# Design review: a minibinder against a pentatricopeptide repeat protein

The target is a pentatricopeptide repeat-containing protein from Pentapetalae.

Target sequence: MKADKIWKFSSFLCIMEHYANRGDIHNSEKMFHRMRQAGYVSRARPYQTLLQAYINAKAPAYGIRERMKADNIFPNKSFAGQLAQVDAFRKTAVSDLLD

Starting binder: SEEEEEEEELEELLEEVGEEEVEKIMKSEAEIYEELLKMSPKDFKKVMKLIVKQVDDKEILVAMRKFLRIVRKEHPEYAEEVKEVIKMIRKKLQ

Backbone model:
Amino acid sequence: MKADKIWKFSSFLCIMEHYANRGDIHNSEKMFHRMRQAGYVSRARPYQTLLQAYINAKAPAYGIRERMKADNIFPNKSFAGQLAQVDAFRKTAVSDLLD
Amino acid sequence: SEEEEEEEELEELLEEVGEEEVEKIMKSEAEIYEELLKMSPKDFKKVMKLIVKQVDDKEILVAMRKFLRIVRKEHPEYAEEVKEVIKMIRKKLQ
Repeated sequence: MKADKIWKFSSFLCIMEHYANRGDIHNSEKMFHRMRQAGYVSRARPYQTLLQAYINAKAPAYGIRERMKADNIFPNKSFAGQLAQVDAFRKTAVSDLLD
Repeated sequence: SEEEEEEEELEELLEEVGEEEVEKIMKSEAEIYEELLKMSPKDFKKVMKLIVKQVDDKEILVAMRKFLRIVRKEHPEYAEEVKEVIKMIRKKLQ
């Protein structure tokens, strides 16, 4: 039973990482939502994977800190680095226009 | 034989965790395979290999092989890729 939940968490994460590595924000967010519905987002790893999708897409992650706070996810040093990278995309001329 | 093993495994799960929890587990598994079948054959193989690499539970590996045999029959466009993933699973089951 525990092994079953572990492999399903790992499987969802593998699929999400596939999309994240390609910068596919739409499908990464879709998989994140499915993981959330299944109760798998109480850990930092799904948020880190989601941030990687935004980094690879060079796109801002609007509202991500509020979402993390709502799920009681607080960044460590590596995670904070990912947040800093997406913050840089918010400050581009394009990101400022997409308010 | 495979059908008999599958039914015995399901009965054991129902006895252990209750019917409602087993239904949620089966639904999540279906969602995983639904997403995999949306991928190109090349991406399907890549992601399936990553999943199999992380799985050490033999009962789960047997279930994955059973699914892949169905994919091979019903989705010929995946046949070569499925063959490679099944080979990996068989090696882990040894």

Every structure and every shift in binding described here is computed, not measured.

## 1. I51->F

Following I51->F, predicted binding to the target is reduced, and the starting design remains the incumbent. I51, in binder helix 3, rests against target S11 and C14. The mutant cannot be placed reliably on the target, so its contacts are unknown, but a rigid ring may fit poorly where isoleucine sits.

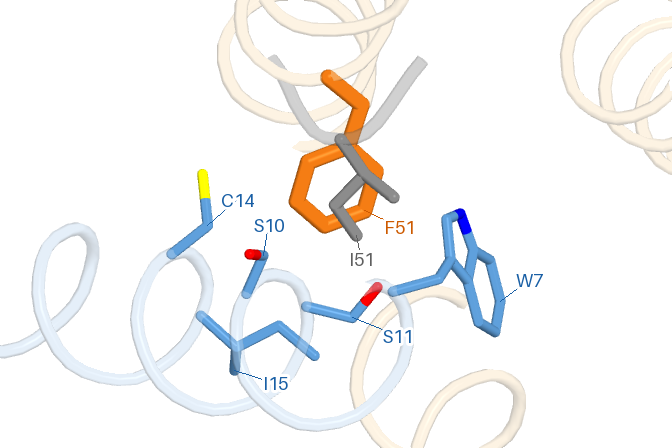
I51->F near target S11 and C14, with the old side chain gray, the new one orange and target residues blue. The close-ups each come from a single predicted structure, whose polar contacts are dashed; a bond that most other predictions lack is treated as absent in the text.

## 2. L36->Y

On the matter of L36->Y, modelled binding suffers, and leucine stays. L36, in binder helix 2, makes a nonpolar contact with target I15. Tyrosine yields no dependable binding geometry, plausibly because its ring and hydroxyl need more room than this spot offers.

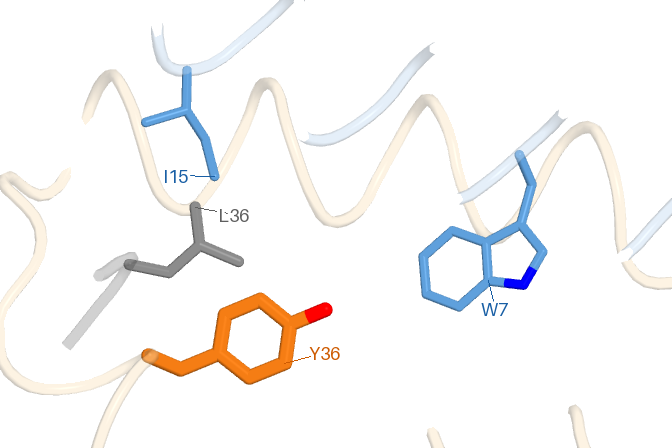
L36->Y laid onto the earlier design's pose, with target W7 and I15.

## 3. M39->L

M39->L may render the binder more potent than the incumbent, according to the prediction, and is carried forward. In the loop after binder helix 2, methionine touches target I15 and H18, whereas leucine meets Y19.

The binder also shifts: its I51 reaches target W7, its S28 leaves target F12, and the backbone hydrogen bond to target K8 passes from I25 to S28. The gain could reflect either the shorter, branched side chain's local fit or this reseating.

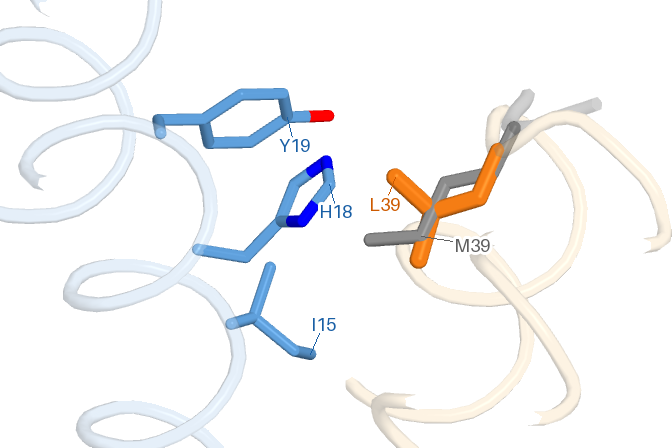
M39->L with target I15, H18 and Y19.

## 4. D43->S/Q54->F

With D43->S/Q54->F, both in binder helix 3, predicted binding weakens, and neither change is kept. D43 lies against target H18 and forms a salt bridge with R22, while serine offers only a hydrogen bond to H18. F54 makes fuller contact with target S10 and C14 than glutamine does. The lost charge pair is a likely cost, though the changes are not tested separately.

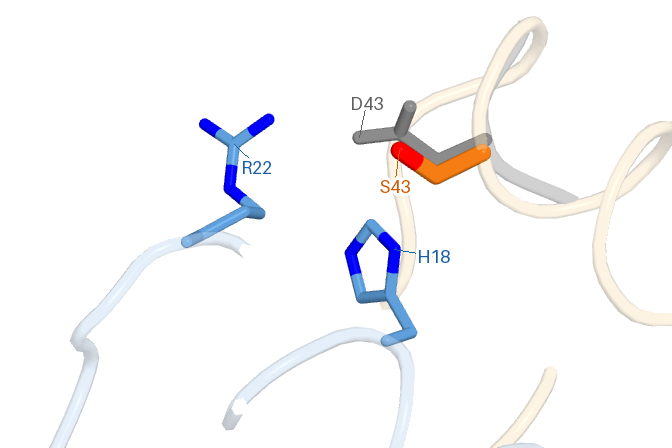
D43->S with target H18 and R22.

## 5. L39->F

L39->F renders the binder neither clearly more nor less potent in the model, so the incumbent keeps leucine. The ring retains the contact with target Y19 and adds I15 and H18. This loop position appears to have room for an aromatic, but the extra contact brings no evident benefit.

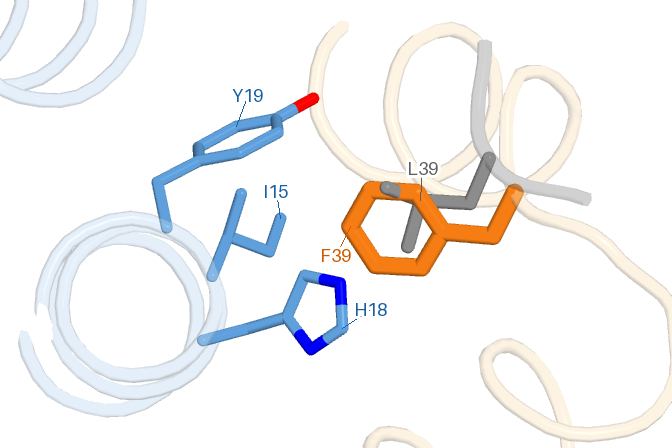
L39->F with target I15, H18 and Y19.

## 6. E35->D/I51->Y

Here is the call for E35->D/I51->Y: predicted binding is sharply down, and the incumbent stands. E35, in binder helix 2, lies along target M31 and R34 and pairs with the arginine's charge, while I51 meets target W7, S11 and C14. The mutant has no trustworthy placement. Aspartate may be too short for the salt bridge, and tyrosine may repeat the trouble with a ring at 51.

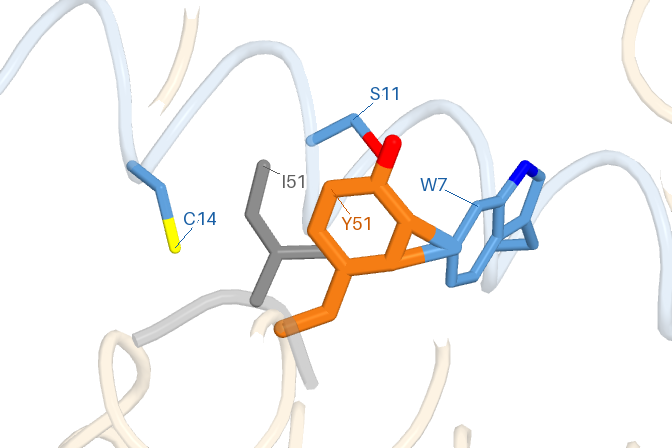
I51->Y with target W7, S11 and C14.

## 7. E29->M/E31->P

Following E29->M/E31->P in binder helix 2, computed binding is enhanced, and both changes join L39 in the incumbent. E29 touches target W7 and K8 but sits near the like-charged D4. Methionine keeps the W7 contact without that repulsion, which may outweigh the loss of the backbone hydrogen bond to K8 and of packing between W7 and binder I51 and V55. Residue 31 only grazes target F12 and R34 before and after. Neither change can be credited alone.

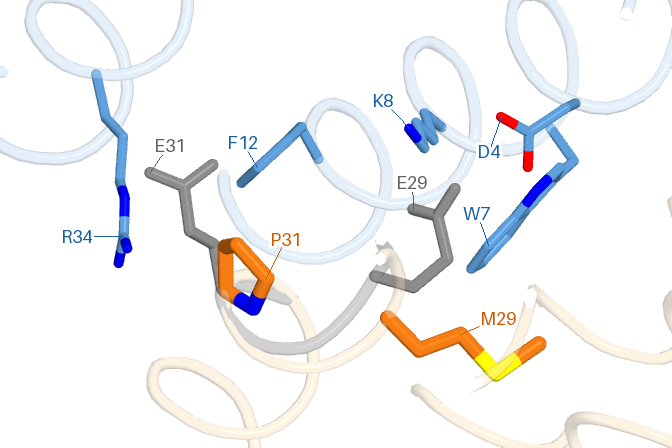
E29->M/E31->P with target D4, W7, K8, F12 and R34.

## 8. L36->F

As for L36->F, predicted binding suffers, and the change is dropped. Phenylalanine keeps target I15 and adds S11, but binder I32 loses target W7 and K8, and binder V47 loses I15. Together with the tyrosine mutant, this suggests that a ring at 36 displaces neighbouring packing.

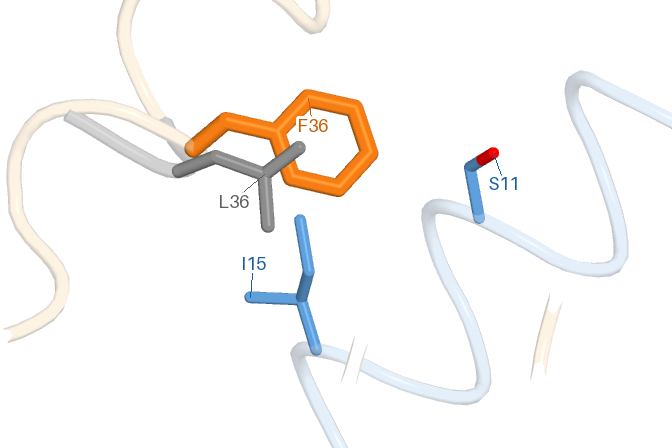
L36->F with target S11 and I15.

## 9. P31->Q/K46->Q

P31->Q/K46->Q is expected to render the binder far less potent than the incumbent, and is set aside. Q31 skims target F12 and R34 as proline does, and residue 46, in binder helix 3, has no lasting contact in either form. Target W7 gains binder V55 and loses I32. These contacts do not explain so large a drop.

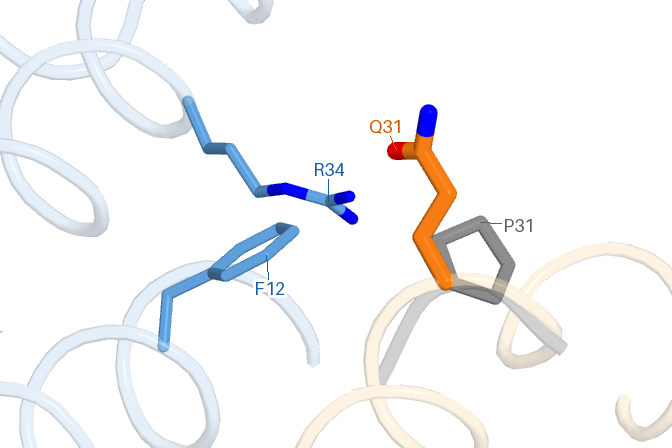
P31->Q with target F12 and R34.

## 10. E34->I/I51->V

With E34->I/I51->V, modelled binding weakens greatly, leaving the incumbent in place. In binder helix 2, I34 gives up glutamate's salt bridge to target R34 and finds no stable partner. V51, a carbon smaller than isoleucine, still touches target S11 but no longer reaches C14. Either loss could account for the result.

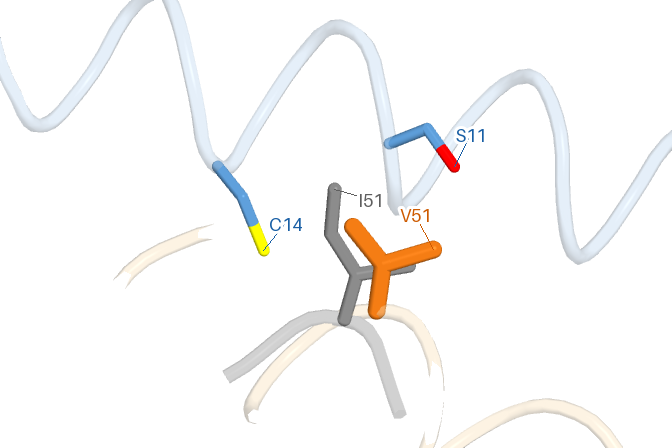
I51->V with target S11 and C14.

## 11. E21->L/V47->Y

E21->L/V47->Y renders the binder much less potent in the prediction, and is not kept. Residue 21, in binder helix 2, loses only a glancing contact with target M1. V47, in helix 3, nestles among target C14, I15 and H18, whereas tyrosine adds a hydrogen bond to H18 but leaves I15. Binder L39, I51 and I60 also lose target Y19, C14 and A3, respectively, suggesting that the larger side chain unsettles the wider interface.

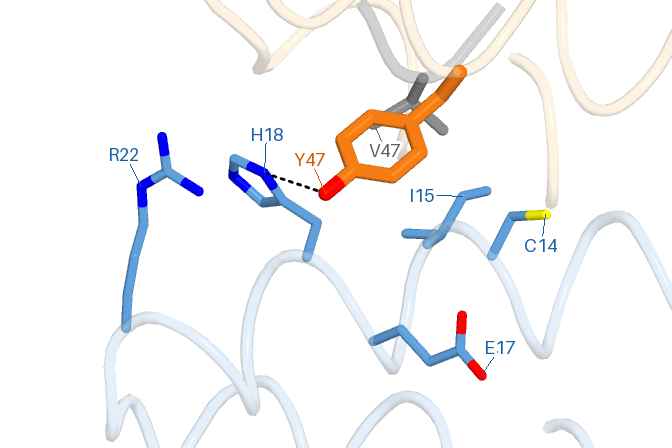
V47->Y with target C14, I15, E17, H18 and R22.

## 12. P31->N/K46->Q

The call for P31->N/K46->Q is that computed binding is steeply down, so neither change stays. Binder N31 gains a hydrogen bond to target R34, and Q46 brushes target R22, which leaves the loss unexplained. Proline may favor a useful backbone shape, but both mutants that remove it also carry K46->Q, so the lysine could matter instead.

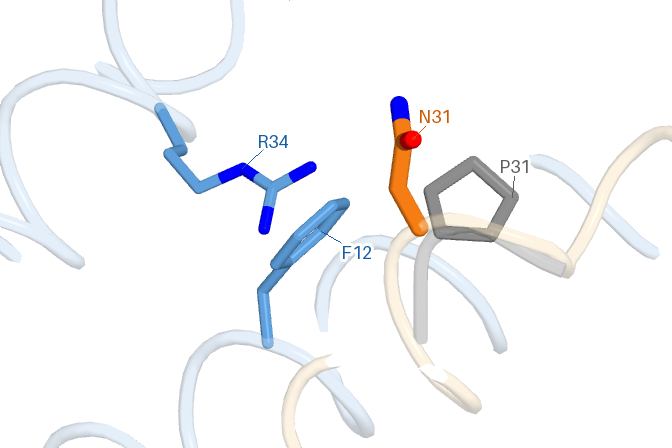
P31->N with target F12 and R34.

## 13. I51->L

Following I51->L, predicted binding is greatly reduced, and isoleucine stays. Leucine still meets target S11 and C14, but binder V47 loses C14 and I15, and binder I32 loses W7. New contacts from binder L50 and V55 evidently do not compensate. Since the two side chains are isomers, shape seems to matter here, consistent with the losses in mutants carrying larger or smaller replacements.

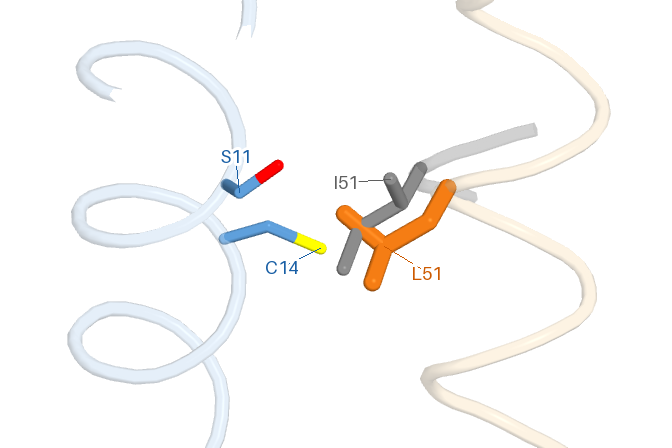
I51->L with target S11 and C14.

## 14. S28->M

On the matter of S28->M, modelled binding suffers badly, and serine is retained. S28, in binder helix 2, lightly touches target D4 and K8, while methionine lies directly against D4. A nonpolar chain may shield that carboxylate from water without offering a hydrogen bond in return.

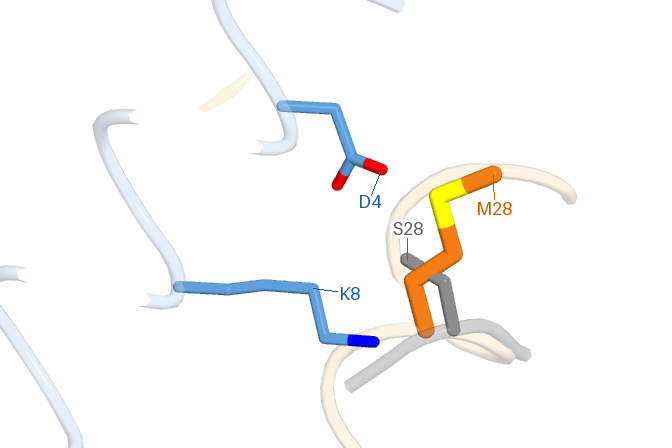
S28->M with target D4 and K8.

## 15. E34->W/E35->F

E34->W/E35->F is predicted to render the binder far less potent than the incumbent, and is discarded. Both binder glutamates form salt bridges with target R34. W34 makes no persistent contact, and F35 preserves the packing against target I15, M31 and R34 without the charge. The likely lesson is that this arginine needs an acidic partner.

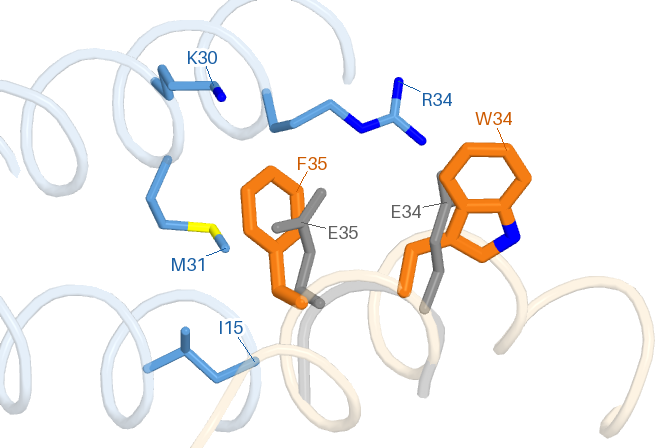
E34->W/E35->F with target I15, K30, M31 and R34.

## 16. K24->R/V55->T

With K24->R/V55->T, predicted binding improves, and the mutant becomes the incumbent. In binder helix 2, K24 has no stable partner, whereas arginine forms a salt bridge with target D4, despite approaching the positive K2. In the loop after helix 3, V55 hardly reaches target W7, but the similarly sized threonine both rests against it and hydrogen-bonds to it. Binder I51 also regains W7. Either change, or both, may supply the gain.

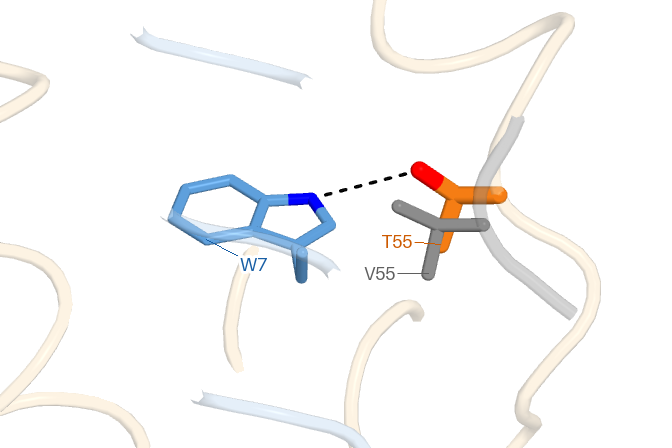
V55->T with target W7.

## What this target wants from a binder

The best design carries K24->R/E29->M/E31->P/M39->L/V55->T and is predicted to bind far better than the start, with a confidently modelled interface.

Final binder: SEEEEEEEELEELLEEVGEEEVERIMKSMAPIYEELLKLSPKDFKKVMKLIVKQTDDKEILVAMRKFLRIVRKEHPEYAEEVKEVIKMIRKKLQ

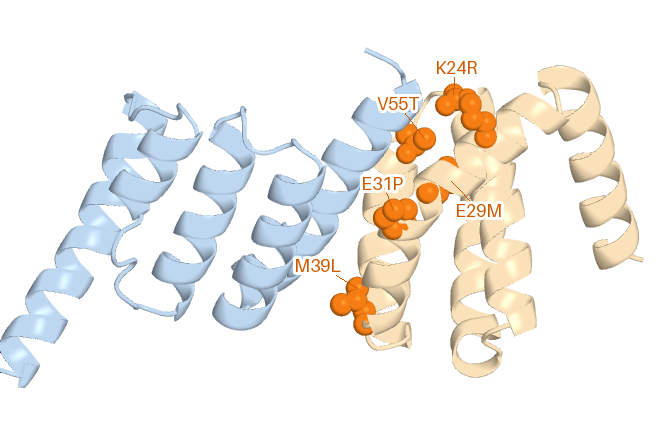
The final complex, with the target pale blue, the binder pale orange and side chains that differ from the start as orange spheres.

The predictions favor a closely fitted, mostly aliphatic core. Binder M29, I32, I51, I60 and M64 surround target W7, with T55 adding a hydrogen bond. Binder L36, V47 and I51 cover the target stretch from S11 to H18, and no mutant replacing isoleucine at 51 matches it. Position 39, against target Y19, accepts leucine or phenylalanine.

Around that core, they favor complementary polar groups: binder E34 and E35 for target R34, D43 for target R22, and R24 with a small, hydrogen-bonding S28 for target D4. Binder P31 and K46 are best kept together, since their separate roles are unresolved.

The predictions argue against aromatic rings at binder positions 36, 47 and 51, nonpolar bulk at 28, and removing the acids that face the target's arginines, though the evidence for 47 and the acids comes from paired changes.